An aspartate on a β-strand, a charged group among largely hydrophobic neighbours, marks the binding site on the target, an SHSP domain-containing protein from the TACK group. The binder is a helical miniprotein of 64 residues. None of the binders described here has been made or assayed, and all structures and binding effects are predictions.

Target sequence: MWPERGDENTMRRRRSIFDIIREYMEEFERATEEVLSAFEQPSWNLETHSLQPLFNISVTADEVIVTADLPYADPKTLKIESVDENLIEITAKMRVKVRFEDFGVSHREGEFSSFHSRIPLPVPVDASRAKASFRRGILEVRLPRRRGYRIRVE

Starting binder sequence: MDEYLKRIVKLIKEKNYSGVRKVLREILDKEPSSYEKYYILYAYAKNYLRSPEYQKEFEEIISQ

Modelled complex:
């Protein structure tokens, strides 16, 4: 039996600096696994007739930068939506229907008319301040990271 | 086998998708009419590495 209830309650409720660090490391590991898993998704979805865009994620001190290849995409149909602070969704319709057989690949169900991707982000972002550009079939989304509070010294 | 496609397949096997994008960017810069073709071939090749049923057909295409 522990000597005092106060000591027992303190152990149960008190978070050490090591508990805080462990929680951050676990969250970072989970986010990293989600991002890596997103790169490994199949290149297409036959039920929705959509291709997954090839993408990259870069993280700086201030931003998460997502770039994606969307050849054939009609820029007027491009949508980038924030599902939550760690997930964006990109959709776009293609200007033409694309078939694998048009490129010498004989796959009966390889017909596509859109891009669709759900892209997990390794750190939380403020999507309300996002900026996007689309040029020559390449999308760039700059997503400011959620900021800590700045403590002013007067 | 096509040199671009050979590079792309190697990079897919290494799970180096940023490297694949660099090859596709090189194609866009040097041979822009081929960019969309190689993007579609990349998409097919990625799934070939995940599924044996696509492998034979894809290997026949790249051997031509």
């Amino acid at each position: 039996m522990w000597p005092e209830r106060g000591d027992e309650n303190t152990m149960r409720r008190r978070r050490s600096i090591f508990d805080i660090i462990r929680e951050y490391m676990e969250e970072f590991e989970r986010a990293t696994e989600e991002v890596l898993s997103a790169f490994e998704q199949p290149s297409w979805n036959l039920e929705t007739h959509s291709l997954q865009p090839l993408f990259n994620i870069s993280v700086t001190a201030d931003e998460v930068i997502v770039t994606a290849d969307l050849p054939y995409a009609d820029p007027k149909t491009l949508k980038i939506e924030s599902v939550d602070e760690n997930l964006i969704e990109i959709t776009a319709k293609m200007r033409v229907k694309v078939r694998f057989e048009d490129f010498g690949v004989s796959h009966r169900e390889g017909e596509f008319s859109s891009f669709h991707s759900r892209i997990p982000l390794p750190v939380p972002v403020d999507a309300s301040r996002a900026k996007a550009s689309f040029r020559r079939g390449i999308l760039e989304v700059r997503l400011p990271r959620r900021r800590g509070y700045r403590i002013r010294v007067e | 086998m096509d040199e671009y496609l050979k590079r792309i397949v190697k990079l897919i096997k290494e799970k180096n998708y940023s490297g694949v994008r660099k090859v596709l960017r090189e194609i866009l810069d040097k041979e822009p009419s081929s960019y969309e073709k190689y993007y579609i071939l990349y998409a097919y090749a990625k799934n070939y590495l995940r599924s044996p049923e696509y492998q034979k057909e894809f290997e026949e295409i790249i051997s031509q």

That aspartate, target Asp69, forms a salt bridge with Arg21 of binder helix 2. Binder helix 3 lays Tyr39, Ile40 and Tyr44 across a surface that includes target Leu54, Pro71, Phe100 and Trp44. Every replacement is in the binder, and each mutant is compared with the parent sequence, the best design up to that point.

The complex with phenylalanine in place of Tyr39 is predicted to be tighter than with the parent sequence. The ring gives up hydrogen bonds to the backbone of target Leu54 and Asp69 but stays against Asp69, Pro71 and Phe115, while binder Tyr35 gains a hydrogen bond to Asp69. Burying the hydroxyl may cost more than its bonds repay. The replacement is carried forward.

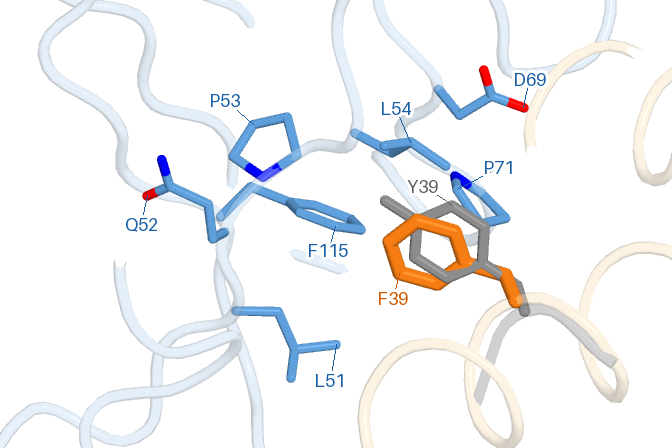
Phenylalanine (orange) in place of Tyr39 (gray), with target residues including Leu54, Asp69, Pro71 and Phe115 in blue. Throughout, dashed lines are the polar contacts of just the one model drawn; a bond that most other predictions lack is treated as absent in the text.

With leucine in place of Glu36, affinity is estimated to be far lower than that of the parent sequence. This helix 3 side chain keeps target Tyr72 but leaves Pro71 for Met94 and Val98. The binder shifts and its Tyr17 loses target Glu40, which may outweigh the new hydrophobic contacts.

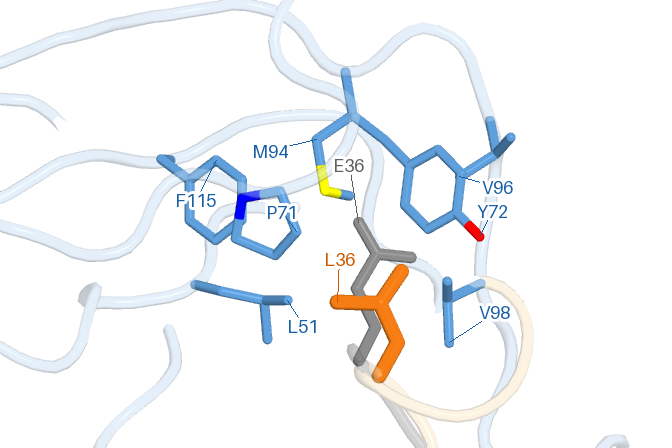
Leucine in place of Glu36 near target Pro71, Tyr72, Met94 and Val98, with the parent superposed on the new pose.

If proline is introduced in place of Asp29 and phenylalanine in place of Glu57, the prediction is severe impairment. The original residues only graze the target, at Arg136 and at His107 and Arg108 respectively, and the mutant cannot be placed reliably. Such light contacts do not explain the loss, although proline may disturb helix 2.

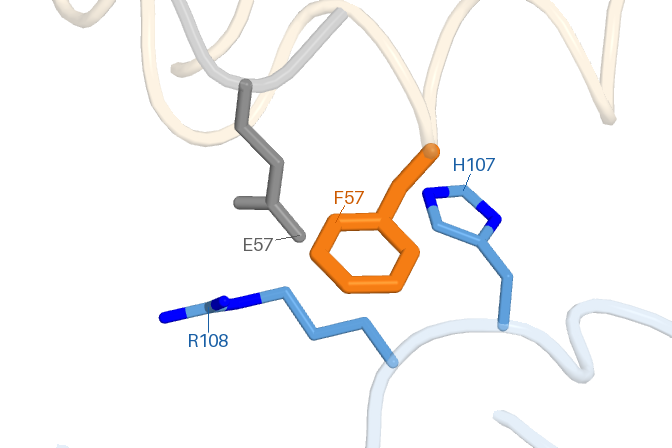
Phenylalanine in place of Glu57, superposed on the parent's pose beside target His107 and Arg108.

The complex with tryptophan in place of Leu28, asparagine in place of Tyr35 and valine in place of Lys46 is expected to be much looser. No dependable binding geometry emerges. In the parent sequence, Leu28 meets target Arg136, Tyr35 bonds to target Asp69, and Lys46 bonds to the backbone of target Phe39 and Gln41. Valine cannot make those side-chain bonds, but any of the three changes could be responsible.

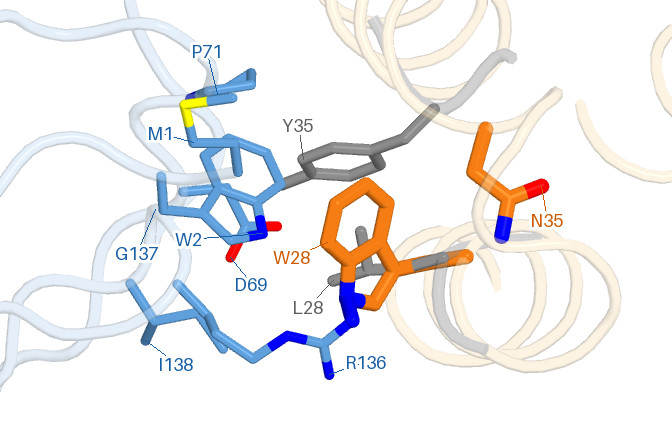
Tryptophan in place of Leu28 and asparagine in place of Tyr35, with target Asp69, Pro71, Arg136 and Ile138.

With histidine in place of Lys37, methionine in place of Ala43 and proline in place of Glu57, estimated affinity falls sharply. His37 still touches target Phe103, and Met43 adds packing against target Ser43 and Leu51, but binder Tyr17 and Lys46 no longer rest on target Glu40. Crowding by methionine and distortion of helix 4 by proline are both plausible.

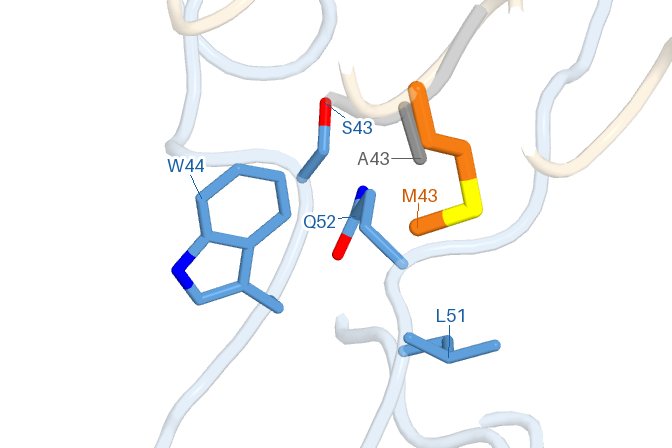
Methionine in place of Ala43, with target Ser43, Trp44, Leu51 and Gln52.

Introducing tyrosine in place of Leu24 and tryptophan in place of Ile40 is predicted to impair binding greatly. Tyr24 finds no lasting partner, while Trp40 trades target Tyr72 for Leu51 and Phe112. The binder moves, perhaps to accommodate the added bulk, and its Tyr17 and Tyr35 lose their hydrogen bonds to target Glu40 and Asp69.

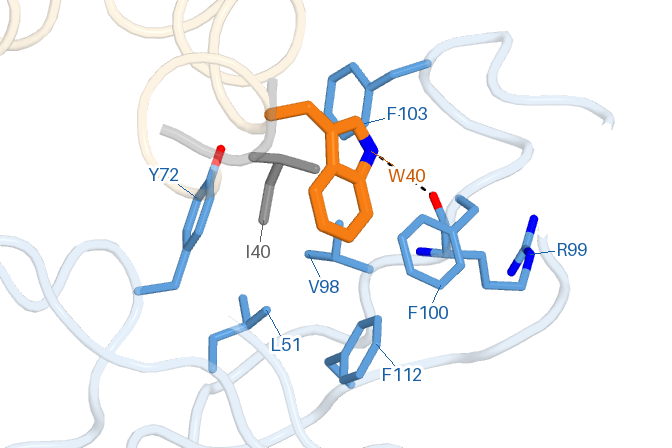
Tryptophan in place of Ile40, with target Leu51, Tyr72, Val98, Phe100, Phe103 and Phe112.

The complex bearing tryptophan in place of Val20 and tyrosine in place of Phe39 is modelled as far looser. Binder Tyr39 recovers its original hydrogen bonds, and Trp20 extends from target Leu54 to Phe55. However, the binder is displaced and its Tyr17 parts from target Glu40, suggesting that local gains come at the expense of overall fit.

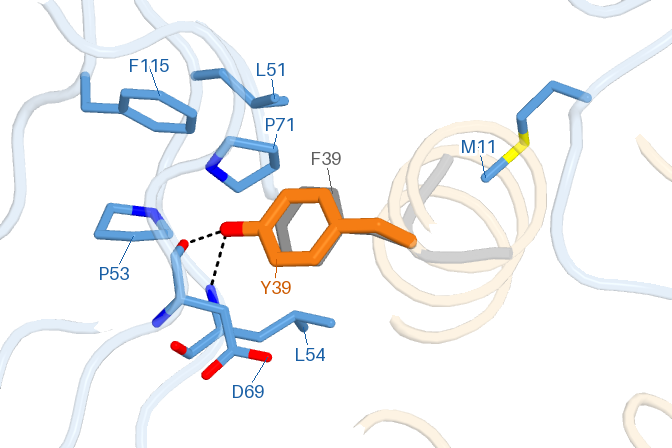
Tyrosine in place of Phe39 near target Leu54, Asp69, Pro71 and Phe115, with the parent superposed on the new pose.

With asparagine in place of Gln64, estimated affinity is close to that of the parent sequence. Neither amide engages the target steadily from the binder's C-terminus, so shortening the side chain probably matters little. The parent sequence is retained.

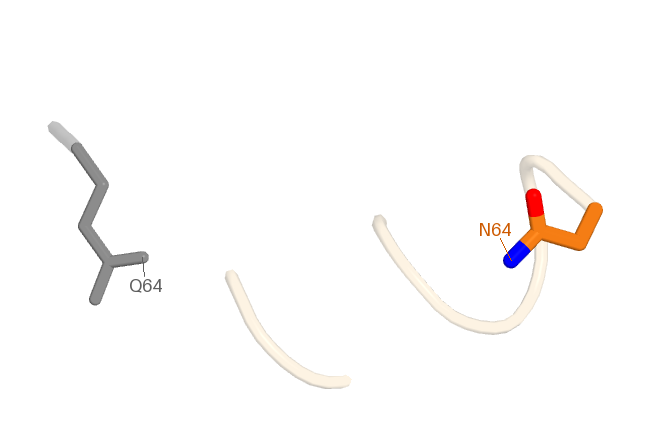
Asparagine in place of Gln64, with the parent superposed on the new pose and no target residue nearby.

If methionine is put in place of Lys37, phenylalanine in place of Tyr42 and serine in place of Asn47, the computed verdict is strong impairment. Met37 only brushes target Phe103, whereas Phe42 stays on target Leu54. Ser47 keeps a bond to the backbone of target Ser43 and contact with Trp44, but lacks asparagine's further bond to Ser43 and its packing on Pro42. This lighter hold along helix 3 may explain why the binder shifts.

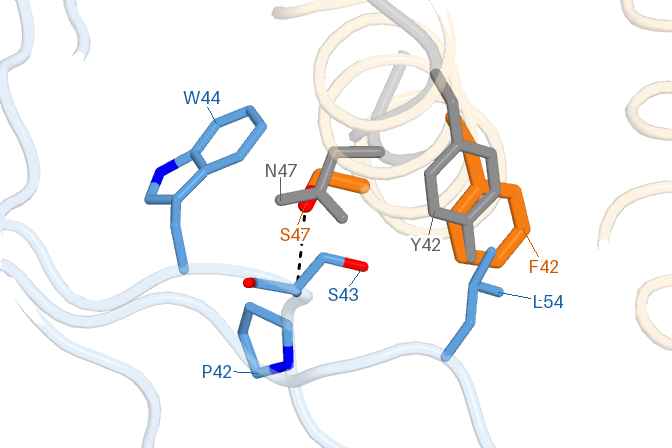
Serine in place of Asn47 and phenylalanine in place of Tyr42, with target Pro42, Ser43, Trp44 and Leu54.

The complex with histidine in place of Lys37 alone is predicted to be about as tight as before, and the parent sequence stands. Both side chains lie against target Phe103. The loss in the earlier mutant containing His37 therefore probably involves binder Met43, Pro57 or both.

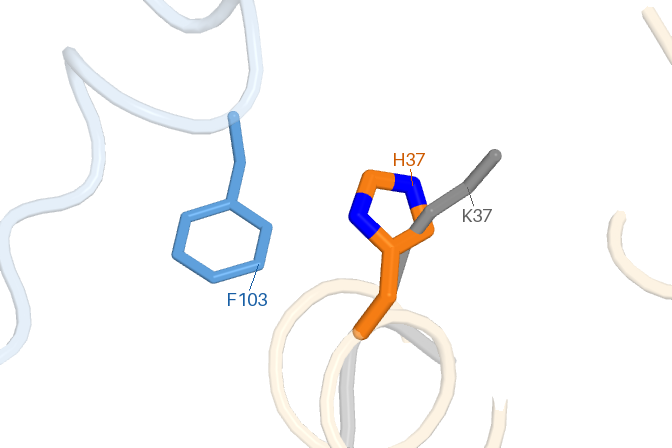
Histidine in place of Lys37, with target Phe103.

With asparagine in place of Arg21, glutamate in place of Phe39 and phenylalanine in place of Ala43, affinity is estimated to be much lower. The model finds no trustworthy arrangement. Asparagine cannot form the salt bridge to target Asp69, glutamate would put a like charge beside that aspartate, and phenylalanine would add bulk where the binder backbone bonds to target Ser43. These effects cannot be separated.

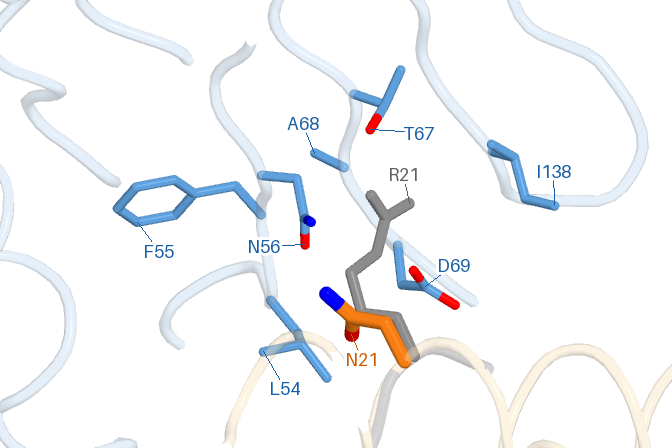
Asparagine in place of Arg21, superposed on the parent's pose near target Leu54, Thr67 and Asp69.

Introducing tryptophan in place of Arg21 and phenylalanine in place of Arg25 is expected to weaken binding severely. The binder's placement is again uncertain. Both helix 2 arginines pair with target Asp69 in the parent sequence, and two aromatic rings may leave that carboxylate covered with too few polar partners.

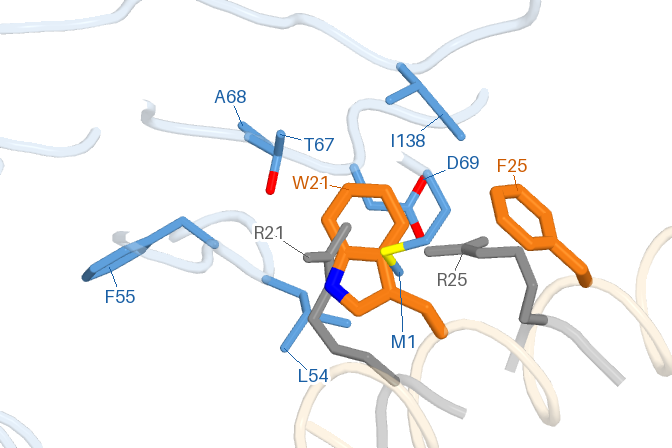
Tryptophan in place of Arg21 and phenylalanine in place of Arg25, with target Leu54, Thr67, Asp69 and Ile138.

The complex with glutamine in place of Arg21 and asparagine in place of Gln64 is predicted to be tighter. Gln21 forfeits the salt bridge but hydrogen-bonds to the backbone of target Leu54 and Thr67 and to the side chains of Thr67 and Asp69. An amide both donates and accepts hydrogen bonds, which may suit these strands. Asn64 has no steady contact and is neutral alone, so Gln21 probably provides the gain. Both are carried forward.

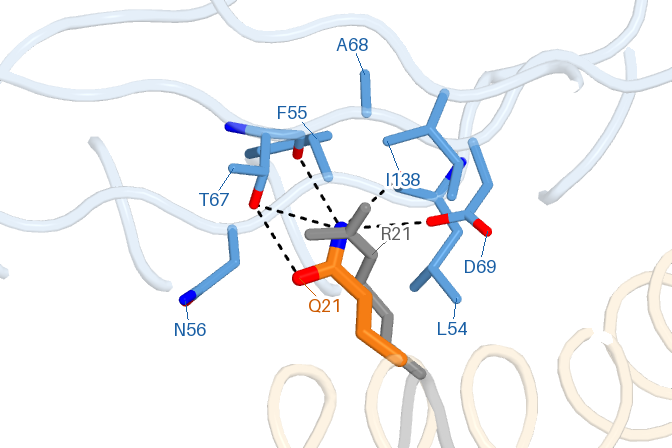
Glutamine in place of Arg21, with target Leu54, Thr67 and Asp69.

With isoleucine in place of Tyr17 and arginine in place of Lys37, estimated affinity is about unchanged. Ile17 adds target Val35 and Leu36 to an existing contact with target Phe39, and Arg37 remains on target Phe103. Losses elsewhere, including the salt bridge from binder Arg50 to target Glu40, may offset the extra packing. Neither replacement is kept.

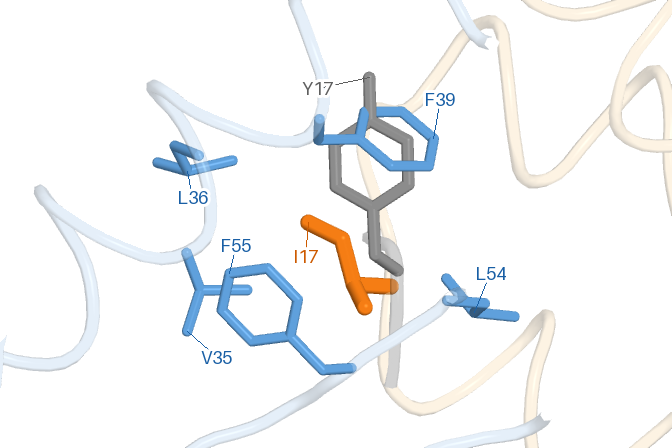
Isoleucine in place of Tyr17, with target Val35, Leu36 and Phe39.

If threonine is put in place of Tyr35, valine in place of Phe39 and arginine in place of Lys46, a large impairment is predicted. No reliable complex is obtained. The short, β-branched residues probably cannot cover target Asp69 and Pro71 as the rings do, and they favor helices less. Arginine may also disturb lysine's bonds to the target backbone.

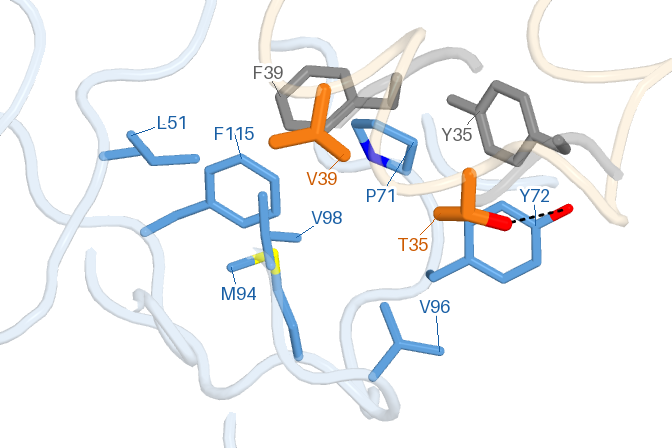
Valine in place of Phe39 and threonine in place of Tyr35, with target Pro71, Tyr72 and Phe115.

The complex with histidine in place of Glu57 and tryptophan in place of Ile61 is computed to be much like that of the parent sequence, which is retained. His57 loses faint contacts with target Val105 and His107, while Trp61 stays on Val105 and adds a bond to the backbone of target Gly104. Binder Lys46 and Arg50 lose contact with target Glu40, possibly cancelling that gain.

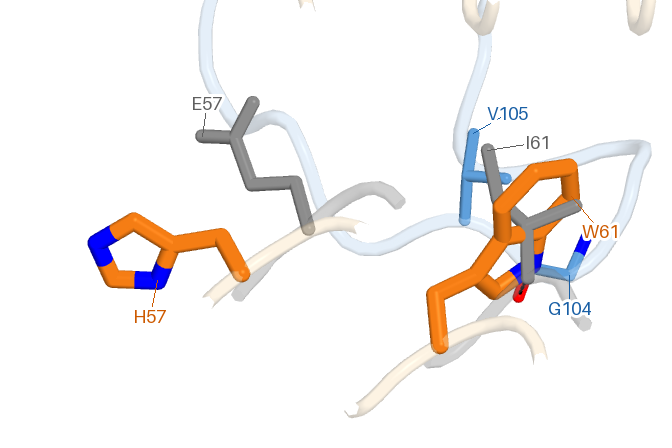
Histidine in place of Glu57 and tryptophan in place of Ile61 near target Gly104 and Val105, with the parent superposed on the new pose.

With glutamate in place of Ser18, leucine in place of Glu36 and phenylalanine in place of Tyr44, affinity is estimated to be higher. Glu18 rests against target Asn56, which serine scarcely reaches, and Phe44 preserves contacts with target Trp44, Phe100 and Val105. Leu36 adds target Val98 and this time keeps both Pro71 and Tyr72. Since leucine alone fares badly in an earlier parent, its effect appears to depend on context, and no single replacement can be credited. All three are kept.

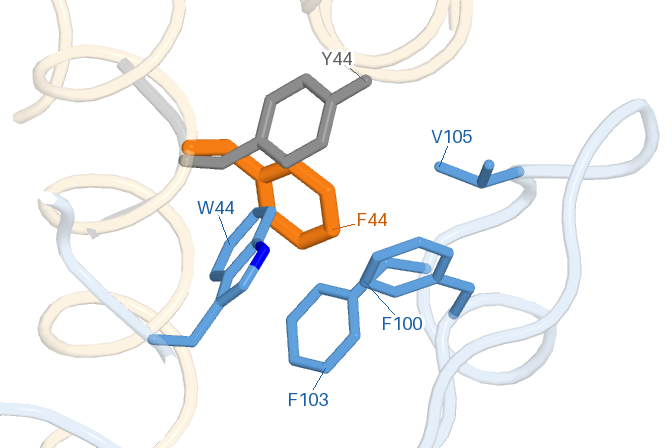
Phenylalanine in place of Tyr44, with target Trp44, Phe100, Phe103 and Val105.

This mutant is the best design overall and is predicted to bind far better than the starting binder, with a confidently modelled interface. It carries Glu18, Gln21, Leu36, Phe39, Phe44 and Asn64.

Final binder sequence: MDEYLKRIVKLIKEKNYEGVQKVLREILDKEPSSYLKYFILYAFAKNYLRSPEYQKEFEEIISN

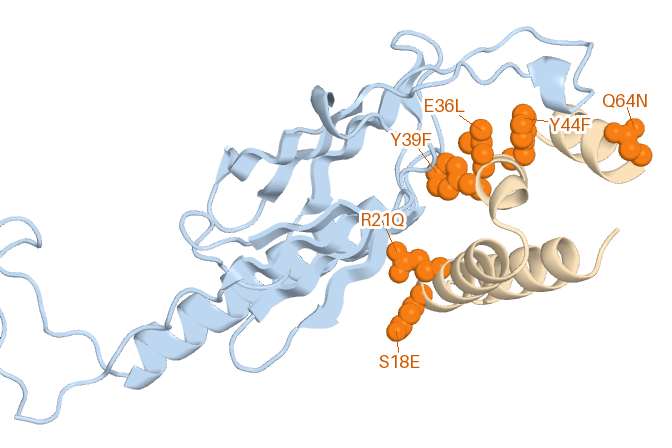
The final complex, with the target in pale blue, the binder in pale orange and side chains that differ from the start as orange spheres.

The predictions favor a binder that surrounds target Asp69 with polar partners: glutamine at position 21, supported by Arg25 and Tyr35. Along helix 3 they favor closely fitting hydrophobic side chains, with phenylalanine at 39 against target Pro71 and Phe115, isoleucine at 40 against target Val98 and Phe103, and an aromatic ring at 44 against target Trp44 and Phe100. Binder Lys46 and Asn47 add hydrogen bonds to the target backbone. Leucine at 36 is favored only alongside other changes, while positions 37, 57, 61 and 64 tolerate some variation. The predictions disfavor mutants that put bulky residues at 20, 21, 24, 40 or 43, remove the rings at 35 and 39, or place proline in a helix, although each of these cautions rests on combined replacements.